# Reshaping a nanobody against a rhodanese-like domain

The surface covered by this nanobody (VHH) combined nonpolar side chains from strands and helices, loops with exposed backbone, and several lysines. It belonged to a rhodanese-like domain-containing protein from Bacteroidota. All structures and binding effects described here were computed rather than measured.

Target sequence: MSILKKLFGVKVTDYNQLIKNGAIIIDVRTSGEYNSGHISGSTNVPLDKIKSKIKKIENLKKPVIFCCASGMRSGQATSIAKSRGVDAYNGGDWSGLKRKINN

Starting nanobody: QVQLVESGGGLVQPGGSLRLSCVDSRSISDNVIRNWYRQAPGKERELVAALGGFGVTTYADSVKGRFTISRDNAKNTVYLQMRDLKPEDTAVYYCNLFDVASDDPEPWGQGTQVTVSS

Folding the sequences together gives this model.
């Protein structure tokens, strides 16, 4: 249970539960990368546009899972969003994230 | 530009049913959140139902078990099936599409009036 994991300091992200709670997935790769393959149902907001979209992301009032090709860009997007109070998660590479939520 | 047209409202007795429709003038992918809101006179607009990109539905507590949001992508249409209608459901109902990637203002329709009276 999540409360026990918090008490023991273990960080475990249950992406399926986040999605059940209304989380969205934002893919921060370029539009070309996204068009070549992505998680069905995810939204593409390239990293360089995250700051200009941050108000819109805040107004979702939903958890946000960022993904990219390797985790680096999504980590940066997660940092930006967290600094504005968004419930943000670094989902890492999109294909790995896809496997986690399909299972 | 996106243009939303709501329909299906009307006058109905308590316990009755209506199905609202919202037609989007352009094809919309699975990556938008589809919402129904309502606004009764003198009250704030409230979220009634939402359909997310992964098919997850969310409902206001006041309508759970009575209302169902759905979509038909071939017709670019979002539905709100309302059953067991009550006088407190009287409101103008609006559909809305939310797309975090879009630079455009959030599209709203003109709304459709639902009146539930004995």
């Amino acid at each position: 249970m999540s409360i026990l994991k918090k008490l023991f300091g273990v960080k475990v992200t249950d992406y399926n539960q986040l999605i059940k709670n209304g989380a969205i997935i934002i893919d921060v790769r370029t539009s070309g990368e996204y068009n070549s393959g992505h998680i069905s149902g995810s939204t593409n907001v390239p990293l360089d546009k995250i700051k200009s979209k941050i108000k819109k992301i805040e107004n979702l009032k939903k958890p946000v899972i960022f993904c990219c090709a390797s985790g680096m860009r999504s980590g940066q997007a997660t940092s930006i969003a967290k600094s504005r109070g968004v419930d943000a998660y670094n989902g890492g590479d999109w294909s790995g994230l896809k496997r986690k939520i399909n299972n | 530009q996106v243009q939303l047209v709501e329909s299906g409202g009307g006058l109905v007795q308590p316990g009755g049913s209506l199905r609202l429709s919202c037609v989007d003038s352009r094809s919309i992918s699975d990556n938008v959140i589809r919402n129904w809101y309502r606004q009764a006179p003198g009250k704030e607009r409230e979220l009634v139902a939402a359909l997310g990109g992964f098919g997850v539905t969310t409902y206001a507590d006041s309508v759970k078990g009575r209302f169902t949001i759905s979509r038909d992508n071939a017709k670019n249409t979002v539905y709100l099936q309302m059953r067991d209608l009550k006088p407190e459901d009287t409101a103008v109902y609006y559909c809305n599409l939310f797309d975090v990637a879009s630079d455009d203002p959030e599209p709203w329709g003109q709304g459709t009036q639902v009146t539930v009276s004995s």

Residues are numbered sequentially along each chain, not by an antibody scheme. At the start, the binder's CDR1 reached target Thr43 and Lys62, and CDR2 covered a patch around target Ile19 and Ile25. CDR3 lay along the target helix bearing Lys53, Lys56, Ile57 and Leu60. Each variant was built on and compared with the template, the best design so far.

## 1. Ala101 to Leu

Changing Ala101 to Leu in CDR3 had a negative predicted effect. The alanine's backbone had hydrogen-bonded to target Lys53, whereas the variant could not be placed on the target with confidence. There may have been too little room for leucine.

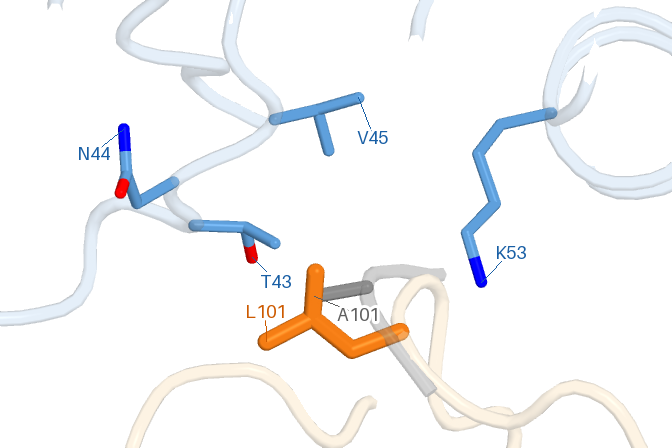
Ala101 to Leu near target Thr43, Val45 and Lys53, with the old side chain in gray, the new one in orange and target residues in blue. Throughout, dashed lines are the polar contacts of just the one model drawn; the text counts only contacts that most of the models share.

## 2. Phe98 to Tyr

Substituting Phe98 to Tyr in CDR3 gave a better predicted binder. The ring still rested against target Lys56 and Leu60, and tyrosine added a hydrogen bond to the Lys56 backbone. Its hydroxyl probably supplied a polar anchor without sacrificing nonpolar contact. This variant became the template.

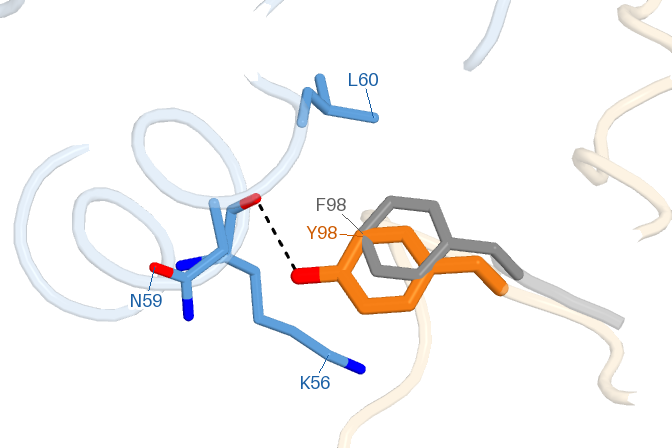
Phe98 to Tyr beside target Lys56, Asn59 and Leu60.

## 3. Asn31 to Tyr

For Asn31 to Tyr in CDR1, the predicted effect was negative. Asparagine had touched target Ser42 and hydrogen-bonded through its backbone to target Thr43, but tyrosine made no lasting contact. The bulky ring may have kept the loop from approaching closely.

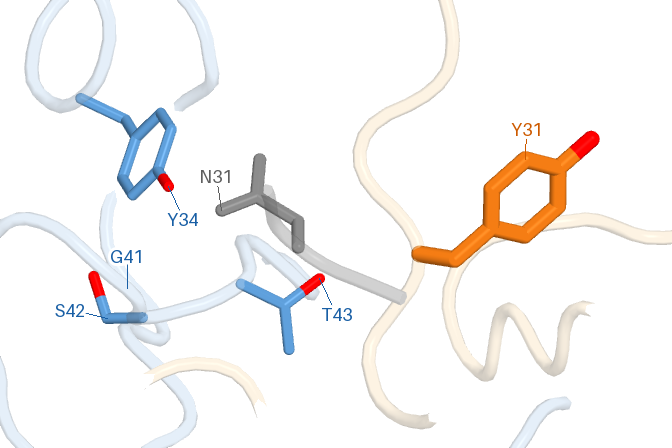
Asn31 to Tyr near target Gly41, Ser42 and Thr43.

## 4. Val100 to Phe

Val100 to Phe in CDR3 made a much poorer predicted binder. Valine had nestled against target Lys56, Ile57 and Leu60, and with phenylalanine no reliable binding arrangement emerged. The site was plausibly too tight for a ring.

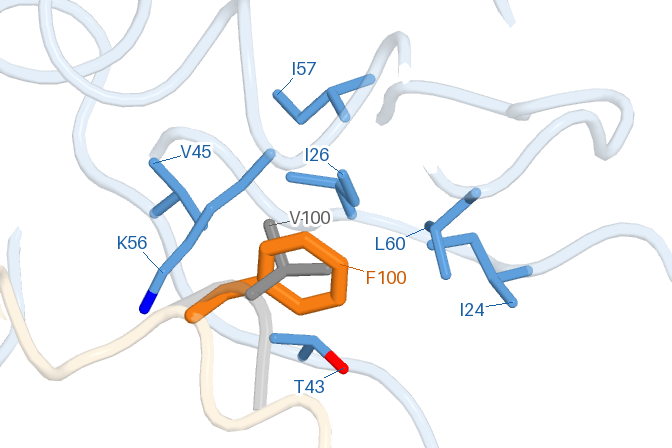
Val100 to Phe among target Ile24, Ile26, Lys56, Ile57 and Leu60.

## 5. Val100 to Ile and Ala101 to Gly

Together, Val100 to Ile and Ala101 to Gly had a negative predicted effect. Isoleucine kept target Leu60 and made a backbone hydrogen bond to target Lys53, but gave up Lys56 and Ile57. Glycine lacked alanine's bond to Lys53, and binder Ile33 left target Lys62. CDR3 seemed to have shifted, though either substitution could have been responsible.

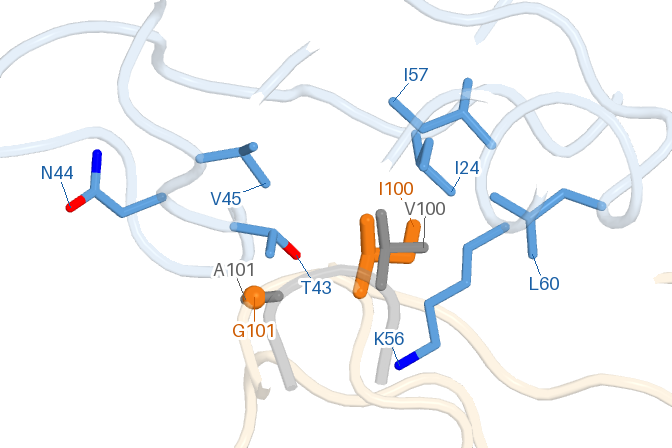
Val100 to Ile and Ala101 to Gly near target Thr43, Val45, Lys56, Ile57 and Leu60.

## 6. Phe54 to Leu

The predicted effect of Phe54 to Leu in CDR2 was positive. Leucine retained the contacts with target Ile19, Ile25 and Gly41 and lost the one with Ile39. A smaller, more flexible hydrophobic side chain may have fitted this patch better, though the contacts alone did not explain the gain. Leu54 was carried forward.

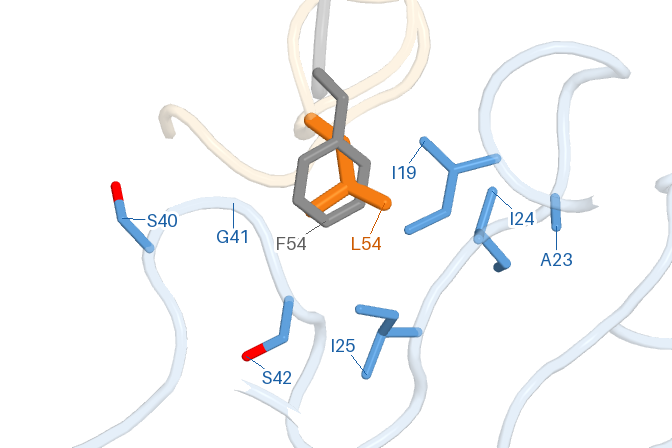
Phe54 to Leu against target Ile19, Ile25 and Gly41.

## 7. Asn31 to Gly and Thr58 to Asp

Combining Asn31 to Gly in CDR1 with Thr58 to Asp in CDR2 produced a better predicted binder. Glycine preserved the backbone hydrogen bond to target Thr43, which needed no side chain. Where threonine had only grazed target Lys62, aspartate formed a salt bridge with it.

Binder Asp30 gained hydrogen bonds to target His38 and the Gly41 backbone, and binder Leu54 reached target Ile24. Meanwhile, binder Ile33 and Val56 lost target Lys62 and Lys20, respectively. Both substitutions entered the template, their separate contributions unknown.

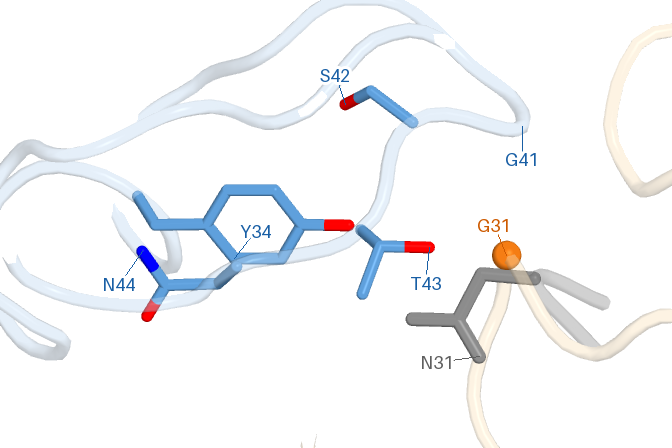
Asn31 to Gly beside target Gly41, Ser42 and Thr43.

## 8. Ala101 to Leu

On this template, Ala101 to Leu had a strongly negative predicted effect. Alanine had only brushed target Thr43, Asn44, Val45 and Lys53. Leucine made a backbone hydrogen bond to Lys53, but the salt bridge from binder Glu106 to target Lys56 disappeared. Accommodating the larger side chain may have disturbed the rest of CDR3.

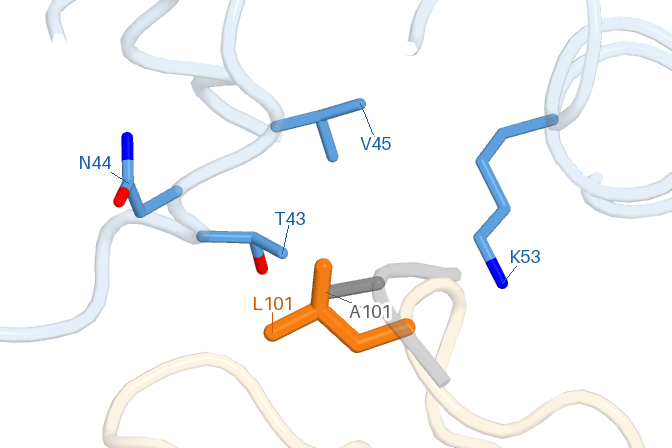
Ala101 to Leu near target Thr43, Asn44, Val45 and Lys53.

## 9. Leu54 to Phe and Ser102 to Leu

The variant pairing Leu54 to Phe with Ser102 to Leu in CDR3 was a poorer predicted binder. Phenylalanine traded target Ile24 for Ile39, while position 102 kept its backbone bond to target Lys56. Binder Val56 regained target Lys20, but the links from binder Asp30 to target Gly41 and binder Glu106 to target Lys56 were lost. This agreed with the earlier preference for Leu54, although Leu102 may also have contributed.

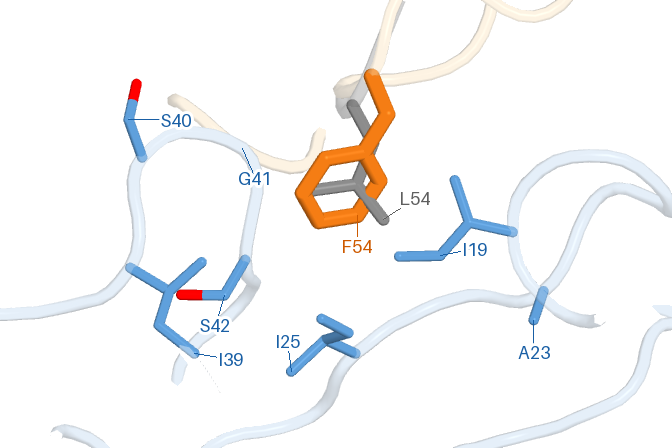
Leu54 to Phe near target Ile19, Ile25, Ile39 and Gly41.

## 10. Asp30 to Ala

With Asp30 to Ala in CDR1, the predicted effect was neutral, and the template stood. Alanine gave up the hydrogen bonds to target His38 and Gly41 and the contact with Ser40, while binder Val56 picked up target Lys20. Polar bonds compete with water, which may explain why these seemed dispensable.

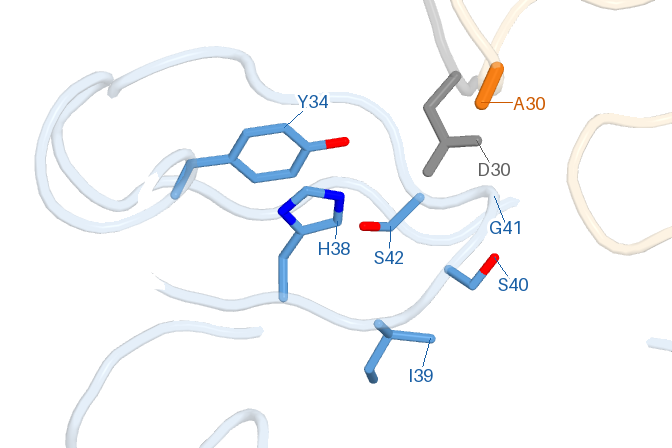
Asp30 to Ala near target His38, Ser40 and Gly41.

## 11. Val56 to Phe

Val56 to Phe in CDR2 left predicted binding about the same and was not kept. Valine had leaned on target Ile19, whereas the ring met target Gly22, apparently an even exchange.

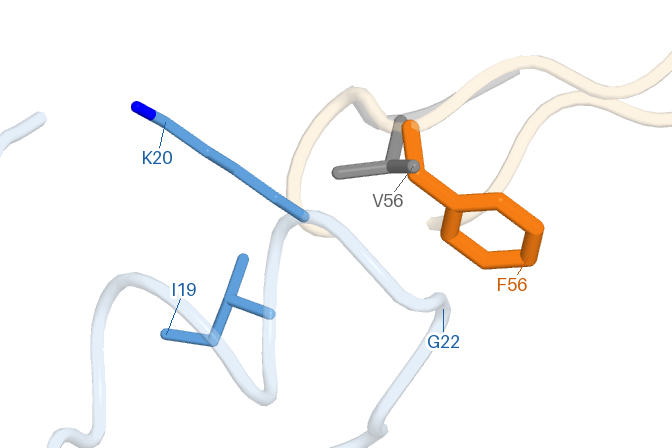
Val56 to Phe beside target Ile19, Lys20 and Gly22.

## 12. Val32 to Ala and Ile33 to Trp

In CDR1, Val32 to Ala with Ile33 to Trp had a positive predicted effect. Position 32 went from no stable contact to skimming target Thr43. Isoleucine had scarcely reached target Ile24 and Leu60, but tryptophan lay against target Gly22 and Lys62 and hydrogen-bonded to the Gly22 backbone. An indole suits such a site, offering both a broad face and an NH donor.

Binder Val100 gained target Ile24 and Ile26, and binder Ser29 met target Thr43. Binder Asp30 lost its hydrogen bonds, and binder Gly31 its bond to Thr43. The pair joined the template, though neither was tested alone.

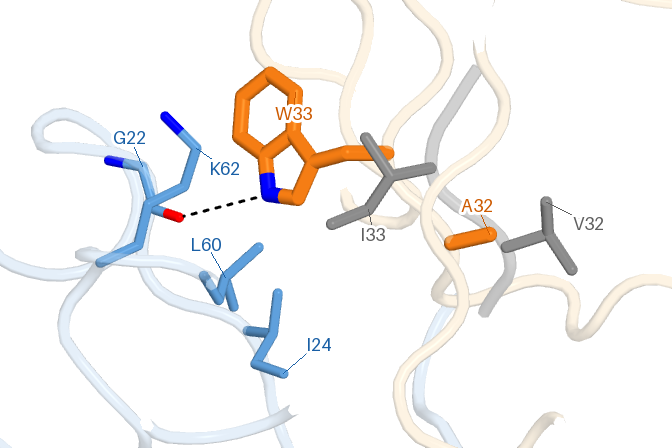
Ile33 to Trp and Val32 to Ala near target Gly22, Ile24, Leu60 and Lys62.

## 13. Asp30 to Pro and Ala101 to Met

A poorer predicted binder resulted from Asp30 to Pro with Ala101 to Met. Proline touched target Gly41 as aspartate had. Methionine kept the backbone bond to target Lys53 and added contact with Val45 and Lys53. However, binder Val100 lost target Ile24 and Ile26, and binder Gly31 lost a backbone bond with target Ser42. Methionine's bulk or proline's rigidity may have displaced these neighbors.

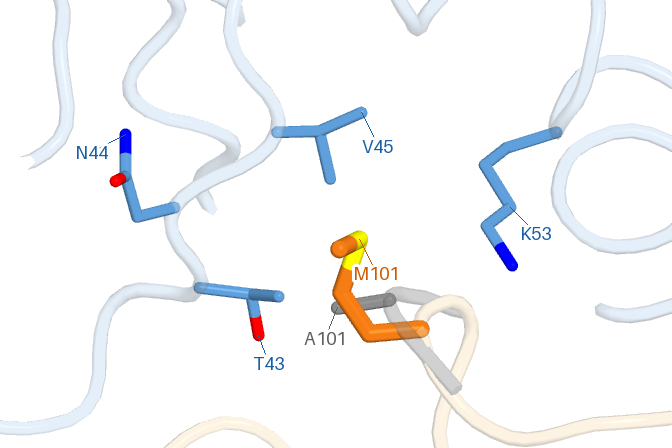
Ala101 to Met beside target Thr43, Val45 and Lys53.

## 14. Gly53 to Thr

The predicted effect of Gly53 to Thr in CDR2 was strongly negative. Glycine had lightly touched target Gly41, and threonine added only glancing contact with target Ile24 and Thr43. Binder Gly31 switched its bond from target Ser42 to Thr43, and binder Asp30 and Trp33 gained contacts, but binder Ser29 lost target Thr43 and Val100 lost target Ile26. This position may have needed glycine's small size or backbone freedom.

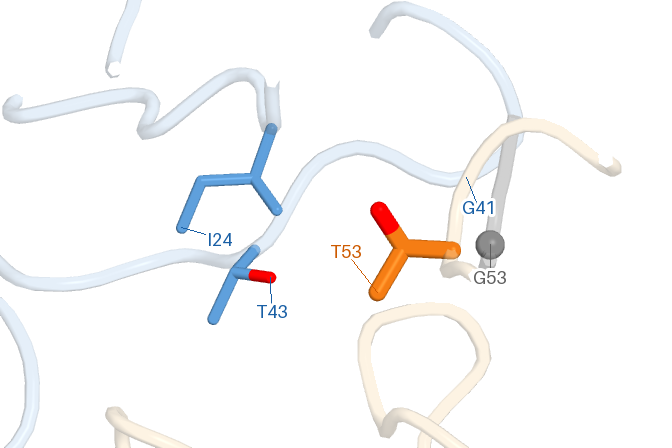
Gly53 to Thr near target Ile24, Gly41 and Thr43.

## 15. Asp99 to Ser and Ser102 to Asp

Asp99 to Ser with Ser102 to Asp, both in CDR3, yielded a far poorer predicted binder. Both positions kept their backbone bonds to target Lys56, but binder Asp104 lost its own. Binder Ser29 left target Thr43, while Asp30 bonded to target Gly41. These changes hardly explained so large a drop; perhaps the original side chains supported the loop's shape.

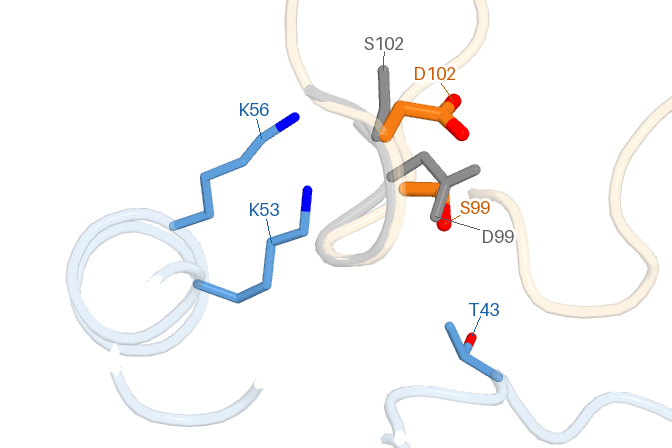
Asp99 to Ser and Ser102 to Asp near target Lys53 and Lys56.

## 16. Leu54 to Thr and Val100 to Glu

Making Leu54 to Thr and Val100 to Glu together had a large negative predicted effect. Leucine had covered target Ile19, Ile24, Ile25 and Gly41, and valine had contacted target Ile24, Ile26, Lys56, Ile57 and Leu60. The variant had no dependable modelled position on the target. Polar groups probably suited these hydrophobic patches badly, though the two effects could not be separated.

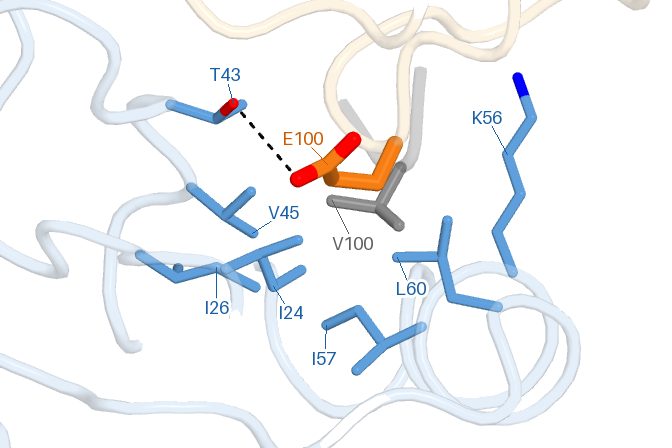
Val100 to Glu among target Ile24, Ile26, Lys56, Ile57 and Leu60.

## The final design and what the target favors

Variant 12 was the best overall, a far better predicted binder than the start, with a confidently modelled interface. It carried Asn31 to Gly, Val32 to Ala, Ile33 to Trp, Phe54 to Leu, Thr58 to Asp and Phe98 to Tyr.

Final nanobody: QVQLVESGGGLVQPGGSLRLSCVDSRSISDGAWRNWYRQAPGKERELVAALGGLGVTDYADSVKGRFTISRDNAKNTVYLQMRDLKPEDTAVYYCNLYDVASDDPEPWGQGTQVTVSS

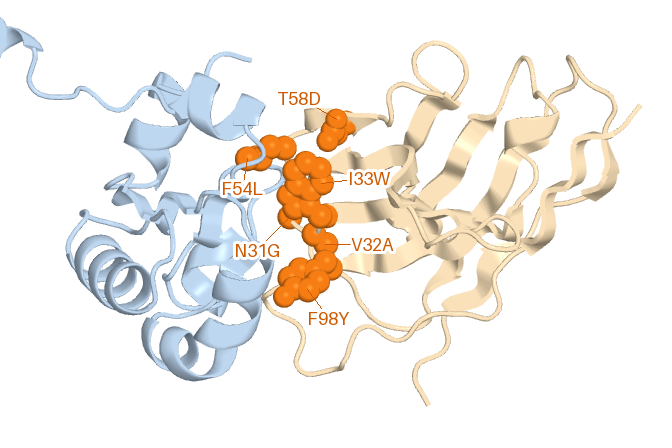
The final complex, with the target in pale blue, the binder in pale orange and side chains that differ from the start as orange spheres.

The predictions favored compact hydrophobic side chains at the core: binder Leu54 against target Ile19, Ile24 and Ile25, and binder Val100 among target Ile24, Ile26, Ile57 and Leu60. They also favored aromatics that could hydrogen-bond to the target backbone, namely Tyr98 at Lys56 and, as part of a pair, Trp33 at Gly22.

Target Lys53 and Lys56 were held by the CDR3 backbone and by salt bridges from binder Asp103 and Glu106, respectively. The Asp58 salt bridge did not persist in the final interface, and binder positions 30 and 56 tolerated the single substitutions tried.

Elsewhere in the binder, the predictions favored keeping Gly31, Gly53 and Ala101 small and leaving Asp99 and Ser102 in place. They argued against added bulk at positions 31, 53, 100 and 101, and against making the hydrophobic core polar.